Scientist: The target is an Immunity protein 45 domain-containing protein from Pseudomonadota: MNNAMKLVNYPSKALVHGTVLRLPGQWPYEELVDFMVFDMPGGDRSNGLMVSSGHKAGLILVLLPQDSELKEVRGLSTQWVIDNWEKWIYPECNINDVHVIGSYIATPIE

The starting design is a 91-residue minibinder: GLEALQAEFQELAAQDSSISDALYSQGSIYLRRALKEVFKLVGVDPNAEENSEEDQEAVVEKMKELLSDALKSEEDFEEFEEFVYQRFLER

Backbone model:
């Protein structure tokens, strides 16, 4: 069973780089899709979400504005992401259906 | 409807210096909405594994028509086409 926690109940103030959000996807994604928080240095938008599952893995979904940054840590403000999900991220999915996986599942050693 | 989404995307794209900035920001949400409507208009199932090259071209050409006021240069048209193919049409 997944031990993921709903994003709206996530207790940390930050979604740090490498954090994975798992949610129901719509075309062009699979039935479940992952978005990973990543660092985008050198620009006005220092954090983003990239697709991290399925056949579209590796493609940037969105680069988020500086208001989304939690400067004390490396990552996105959890509350900003919740409050701006529909406007900025993925209104195709209800925010209440988004789960935090915590981090990317490491490639198996074999 | 579709005209409302077209108008909103044109407004968002006009605020940016390049179509690239709009494509990686809030504009991508309107683009995804418009693409779903365009697939319906041209009679193409976006979930079909066997979309023909002709069907893909029909979707892209319709999108270019809808965003003609936002696509200011040949580079903008090429960037838009590549973005749509890579994210929505390629397997």
């Amino acid at each position: 069973m997944n031990n993921a926690m709903k994003l709206v109940n996530y207790p940390s103030k930050a979604l740090v780089h490498g954090t994975v959000l798992r949610l129901p996807g719509q075309w062009p994604y699979e039935e479940l899709v992952d978005f990973m928080v990543f660092d985008m240095p050198g620009g006005d938008r220092s954090n983003g979400l990239m697709v991290s599952s399925g056949h579209k893995a590796g493609l940037i979904l969105v680069l988020l504005p500086q208001d989304s940054e939690l400067k004390e840590v490396r990552g996105l403000s959890t509350q900003w992401v919740i409050d701006n999900w529909e406007k900025w991220i993925y209104p195709e999915c209800n925010i209440n259906d988004v789960h935090v996986i915590g981090s990317y599942i490491a490639t198996p050693i074999e | 409807g579709l005209e409302a989404l077209q108008a909103e995307f044109q407004e968002l794209a006009a605020q940016d210096s390049s179509i690239s900035d709009a494509l990686y920001s809030q504009g991508s949400i309107y683009l995804r909405r418009a693409l779903k409507e365009v697939f319906k208009l041209v009679g193409v199932d976006p979930n079909a594994e066997e979309n023909s090259e002709e069907d893909q071209e029909a979707v892209v050409e319709k999108m270019k028509e809808l965003l003609s006021d936002a696509l200011k240069s040949e580079e903008d048209f090429e960037e838009f086409e590549e973005f749509v193919y890579q994210r929505f049409l390629e397997r």

Where do they meet?

Colleague: All the structures and binding effects here are computed, not measured. Binder helix 2 rests on target Ile60 and Leu63. Helix 3 runs along target Lys87 to Glu92 and, with the following loop, reaches target Trp27. Helix 5 meets target Trp27, Pro28, Lys56, Leu59 and Ile60.

Scientist: So if I introduce Ile29→Phe and Phe39→Trp into the binder, does binding go down?

Colleague: Yes, predicted binding drops sharply. In helix 3, Ile29 sits against target Trp88 and Pro91, and Phe39 against target Trp27. The larger side chains may not fit, but the mutant cannot be placed reliably, so its contacts are unknown.

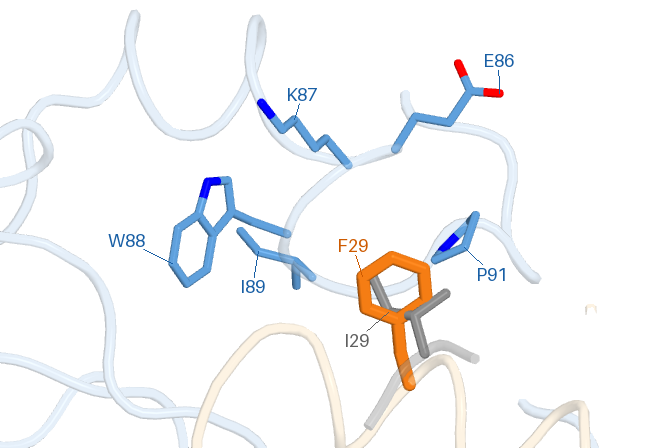
Ile29→Phe, with the old side chain gray, the new one orange, and target residues including Trp88 and Pro91 blue. Throughout, dashed lines are the polar contacts of just the one model drawn; only those that persist from model to model count as bonds in the text.

Scientist: Does Arg87→Val with Phe88→Leu strengthen or weaken the complex?

Colleague: Weakens it, in the prediction. Arg87, in helix 5, lies against target Leu59 and hydrogen-bonds to Lys56 and the Ile60 backbone, whereas valine only grazes that surface. Leu88 keeps the phenylalanine's contact with target Trp27 but loses Pro28. Either shortening could be responsible.

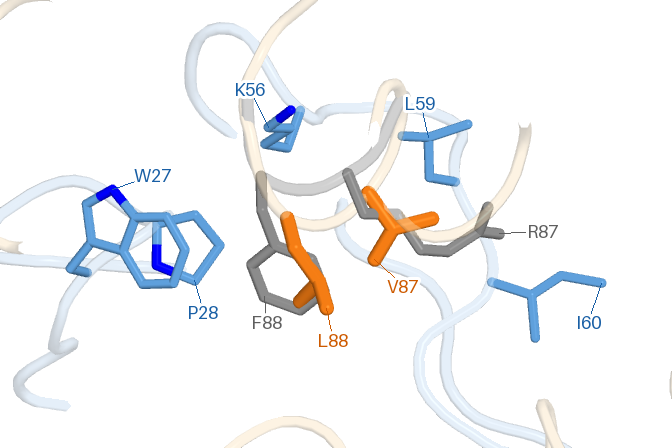
Arg87→Val and Phe88→Leu beside target Trp27, Pro28, Lys56, Leu59 and Ile60.

Scientist: Estimate whether Tyr24→Pro with Lys36→Thr improves, impairs, or maintains binding.

Colleague: It is predicted to impair it severely, leaving no trustworthy arrangement. Tyr24, in helix 2, covers target Ile60 and Leu63 and bonds backbone to backbone with Leu63. Lys36, in helix 3, hydrogen-bonds to target Gln26. Proline may distort the helix, and threonine may lack the reach.

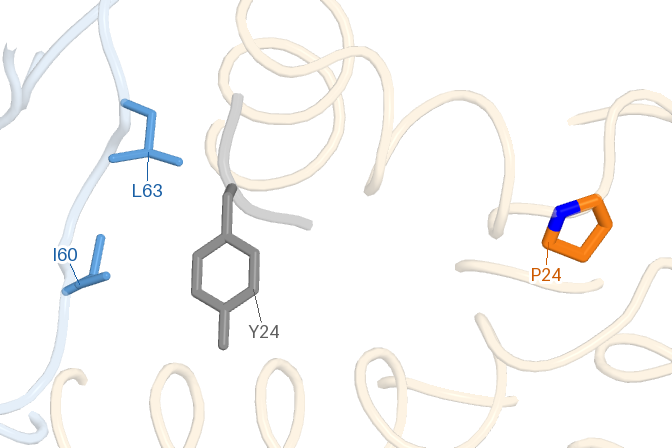
Tyr24→Pro overlaid on the earlier design's pose, near target Ile60 and Leu63.

Scientist: If I introduce Lys36→Met and Phe88→Ile, does binding go down?

Colleague: Yes, modelled binding falls steeply, and the new contacts are too uncertain to read. Methionine cannot reproduce lysine's hydrogen bond to target Gln26, and isoleucine has no ring to lay against target Trp27 and Pro28. Either might matter.

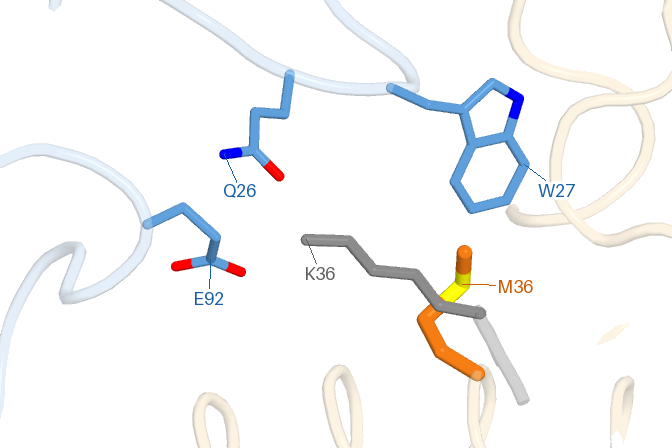
Lys36→Met with target Gln26, Trp27 and Glu92.

Scientist: Does the binder's Gln26→Glu strengthen or weaken the complex?

Colleague: It is expected to weaken it. This helix 3 glutamine touches target Lys87 and Trp88 and hydrogen-bonds to the Lys87 backbone. Glutamate keeps only Trp88. Elsewhere, bonds to target Arg45 appear, while binder Leu35 leaves target Trp27. A negative charge may be costly to bury here.

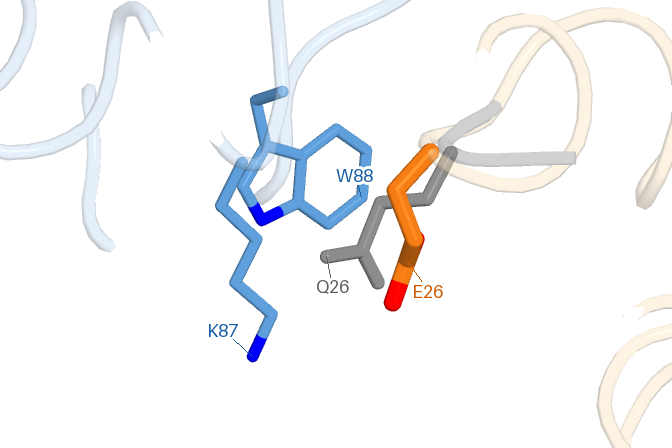
Gln26→Glu next to target Lys87 and Trp88.

Scientist: Would Lys36→Arg with Arg87→Gln improve, impair, or maintain binding?

Colleague: Likely maintains it, by the prediction, so we keep the starting design. Arg36 trades target Gln26 for packing and a backbone bond at Trp27, plus a salt bridge to Glu92. Gln87 loses the bond to target Lys56 but holds Leu59 and the Ile60 backbone, suggesting that its position can manage without a charge.

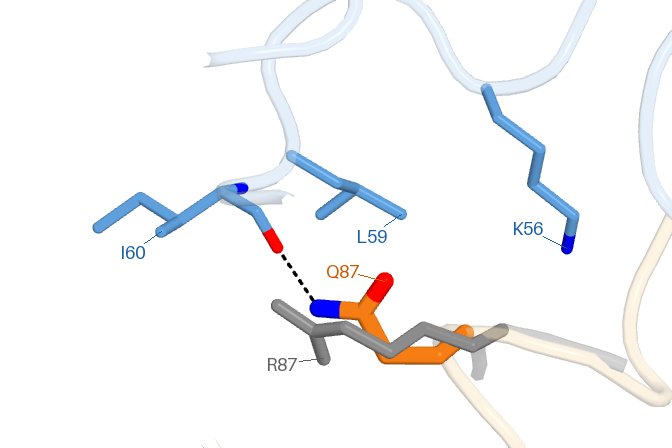
Arg87→Gln alongside target Lys56, Leu59 and Ile60.

Scientist: If I introduce Ile29→Arg and Asn47→Ile, does binding go down?

Colleague: Yes, the computed drop is large. Arg29 touches target Lys87 and Pro91 but loses Trp88, and loop position 47 gives up a faint contact with target Trp27. A charge probably suits the hydrophobic Trp88 patch poorly, though the two effects cannot be separated.

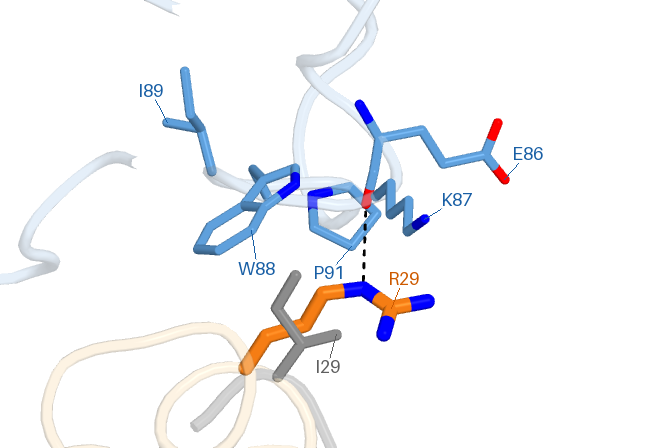
Ile29→Arg among target Lys87, Trp88, Ile89 and Pro91.

Scientist: Does Ala34→Ile strengthen or weaken the complex?

Colleague: Strengthens it, as modelled, making this the best design so far. Neither residue at this helix 3 position holds a target contact. However, binder Asp21 and Tyr24 gain backbone hydrogen bonds to target Arg45, and Asp21 adds a salt bridge, while binder Gln26 loses its bond to target Lys87. Isoleucine may adjust how the binder's helices sit together.

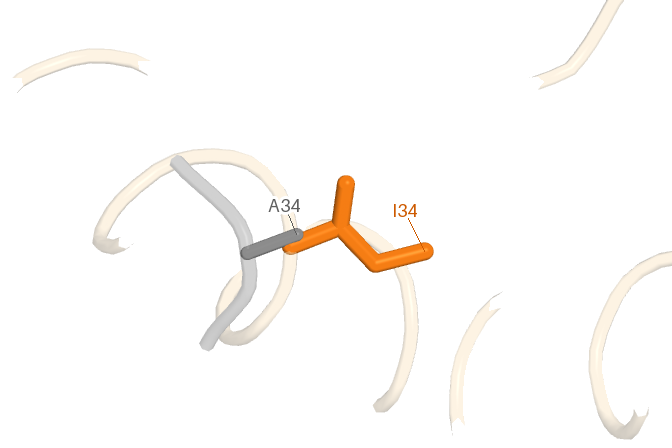
Ala34→Ile, with no target residue close enough to draw.

Scientist: On that design, estimate whether Arg33→Lys with Leu35→Ala improves, impairs, or maintains binding.

Colleague: Predicted binding improves, and both helix 3 replacements join Ile34. Position 33 still skims target Pro91, and position 35 still meets target Trp27. Binder Lys36 now also leans on Trp27, Ser28 bonds to the target's Leu61 backbone, and Arg87 bonds to target Lys56. The smaller alanine might let the helix settle closer, but neither replacement is tested alone.

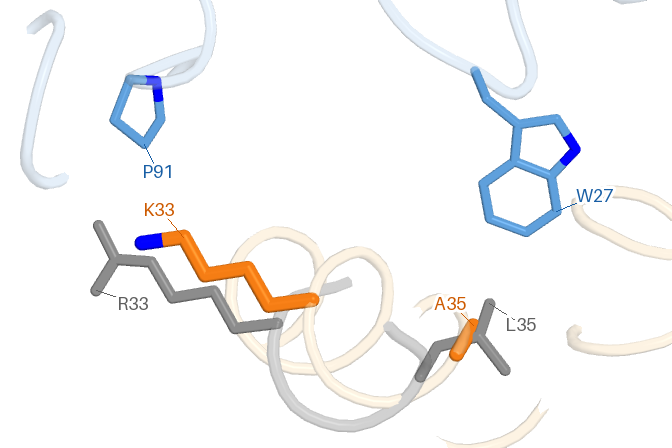
Leu35→Ala and Arg33→Lys with target Trp27 and Pro91.

Scientist: So if I add Ser25→Gly, does binding go down?

Colleague: No, it holds steady in the prediction, and serine stays. Glycine in this loop only brushes target Trp88, where serine rests. Target Arg45 switches its salt bridge from binder Asp21 to Asp16, and hydrogen bonds shift elsewhere, so gains may offset losses.

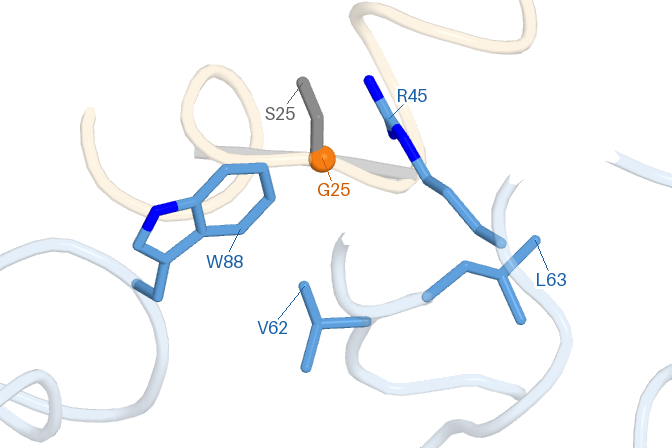
Ser25→Gly near target Arg45, Val62, Leu63 and Trp88.

Scientist: Does Arg91→Gln strengthen or weaken the complex?

Colleague: Neither, as computed, so it is not kept. The binder's terminal residue makes only glancing contact with target His55 either way, and presumably contributes little.

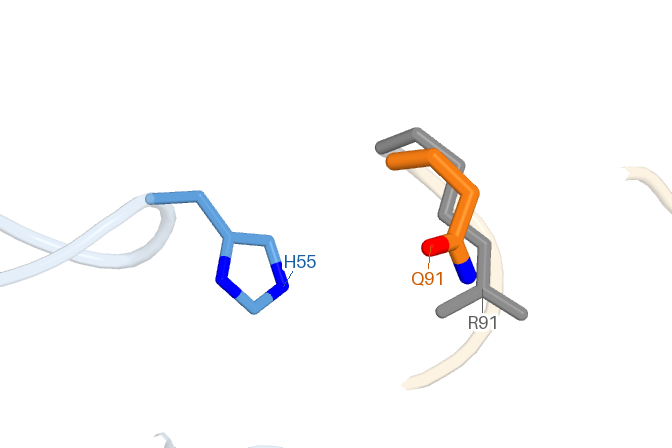
Arg91→Gln beside target His55.

Scientist: Would Ser25→Trp with Lys33→Phe improve, impair, or maintain binding?

Colleague: It is expected to impair it. Position 25 moves from target Trp88 to Arg45, which loses its bonds to binder Asp21 and Tyr24. Phe33 gains packing against target Pro91 and Glu92. The bulky tryptophan may crowd out polar partners, though the phenylalanine could also contribute.

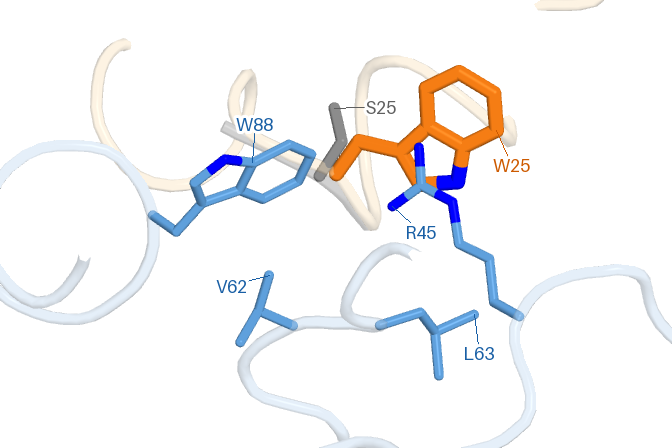
Ser25→Trp with target Arg45, Val62, Leu63 and Trp88.

Scientist: If I introduce Tyr24→Asp and Ile29→Met, does binding go down?

Colleague: Yes, predicted binding falls a long way. Asp24 keeps its contacts with target Leu63 but loses Ile60 and Arg45. Met29 retains target Trp88 and Pro91 while exchanging Ile89 for Lys87. A short, charged side chain probably covers the hydrophobic Ile60 surface poorly, and flexible methionine may fit less snugly than isoleucine.

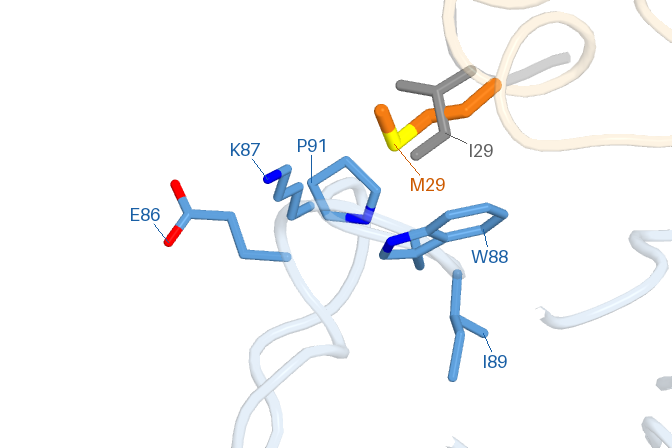
Ile29→Met among target Lys87, Trp88, Ile89 and Pro91.

Scientist: Does Arg32→Glu strengthen or weaken the complex?

Colleague: Weakens it, according to the prediction. Arg32, in helix 3, bonds to the target's Ile89 backbone, lies along Tyr90 and forms a salt bridge with Glu92. Glutamate abandons these for target Tyr29, and binder Arg87 also shifts there from target Leu59. With Glu92 nearby, this spot appears to prefer a positive hydrogen-bond donor.

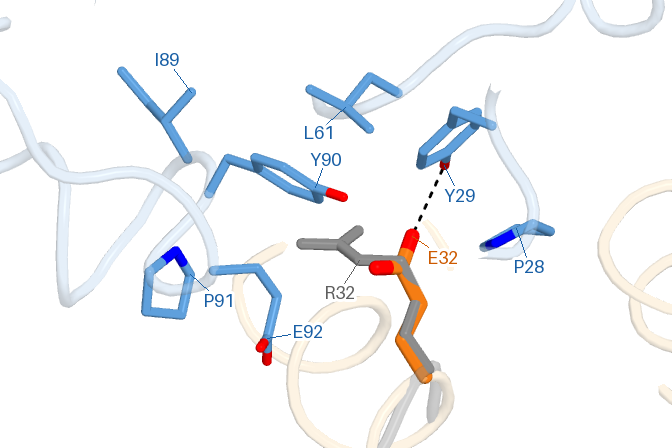
Arg32→Glu with target Tyr29, Ile89, Tyr90 and Glu92.

Scientist: Estimate whether Tyr24→Met with Arg87→Leu improves, impairs, or maintains binding.

Colleague: Likely impairs it, as modelled. Met24 preserves the tyrosine's contacts, while Leu87 leaves target Leu59 and Ile60 for Pro28 and Tyr29. Arginine and glutamine can donate a side-chain hydrogen bond to the Ile60 backbone, and leucine and valine cannot. That fits the outcomes at position 87, although each involves another replacement.

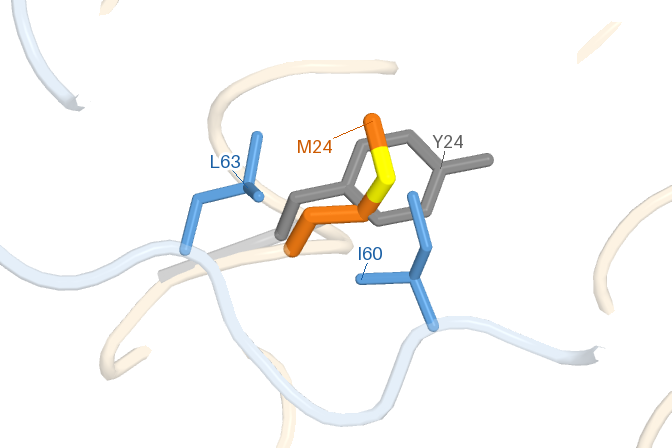
Tyr24→Met against target Ile60 and Leu63.

Scientist: If I introduce Ser28→Phe and Asn51→Tyr, does binding go down?

Colleague: No, predicted binding goes up, and this mutant becomes the best design so far. In helix 3, Phe28 swaps serine's bond to the target's Leu61 backbone for packing against that residue. Loop position 51, previously without a lasting contact, now hydrogen-bonds to target Trp27. These gains apparently outweigh some lost contacts with target Trp88, Leu59 and Lys56, but their shares are unknown.

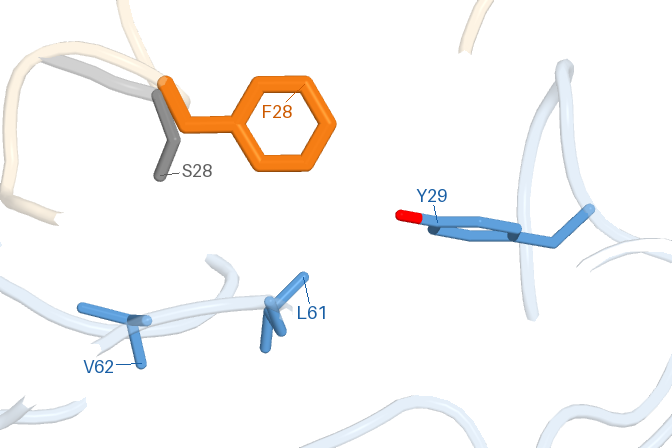
Ser28→Phe near target Tyr29, Leu61 and Val62.

Scientist: Does Glu90→Thr strengthen or weaken the complex?

Colleague: It is predicted to do neither, so glutamate stays. This loop residue bonds to target Lys56 through its backbone, as threonine also does, which may explain the tolerance. Binder Arg87 regains its own bond to Lys56 without evident benefit.

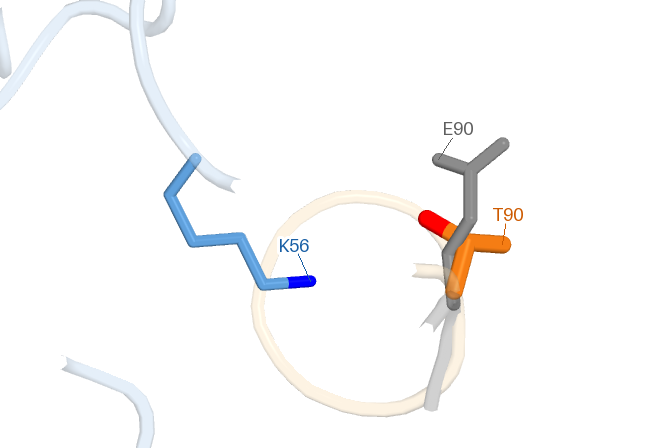
Glu90→Thr beside target Lys56.

Scientist: Which design comes out best overall?

Colleague: The one carrying Ser28→Phe, Arg33→Lys, Ala34→Ile, Leu35→Ala and Asn51→Tyr. It has a confidently modelled interface and far better predicted binding than the start: GLEALQAEFQELAAQDSSISDALYSQGFIYLRKIAKEVFKLVGVDPNAEEYSEEDQEAVVEKMKELLSDALKSEEDFEEFEEFVYQRFLER

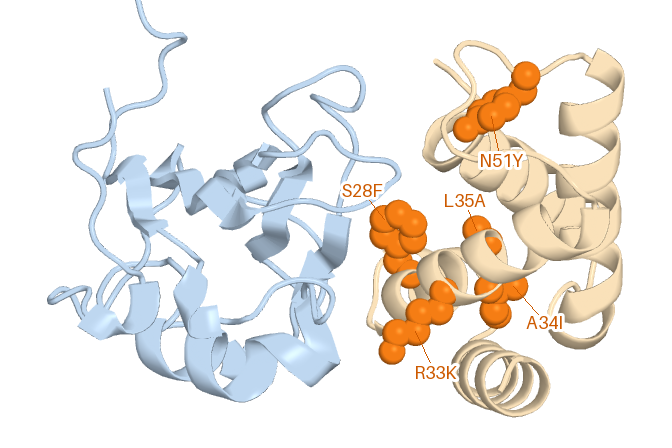
The whole final complex, with the target pale blue, the binder pale orange, and side chains that differ from the start as orange spheres.

Scientist: What does this target want from a binder?

Colleague: The predictions favor hydrophobic cover: binder Tyr24 on target Ile60 and Leu63, Phe28 on target Leu61, and Ile29 on target Trp88, Ile89 and Pro91. They favor surrounding target Trp27 with the binder's small Ala35, long Lys36, Pro46 and aromatic Phe39, Tyr51 and Phe88. Among polar contacts, they favor acidic Asp21 facing target Arg45, basic Arg32 facing target Glu92, and a hydrogen-bond donor at position 87 for the target's Ile60 backbone. Binder Ile34 appears to help indirectly, while positions 90 and 91 tolerate the replacements tried.

They argue against a negative charge at binder positions 26 and 32. With less certainty, because those replacements come in pairs, they also disfavor proline or aspartate at 24, tryptophan at 25, larger or longer residues at 29, nonpolar residues at 87, and losing the ring at 88.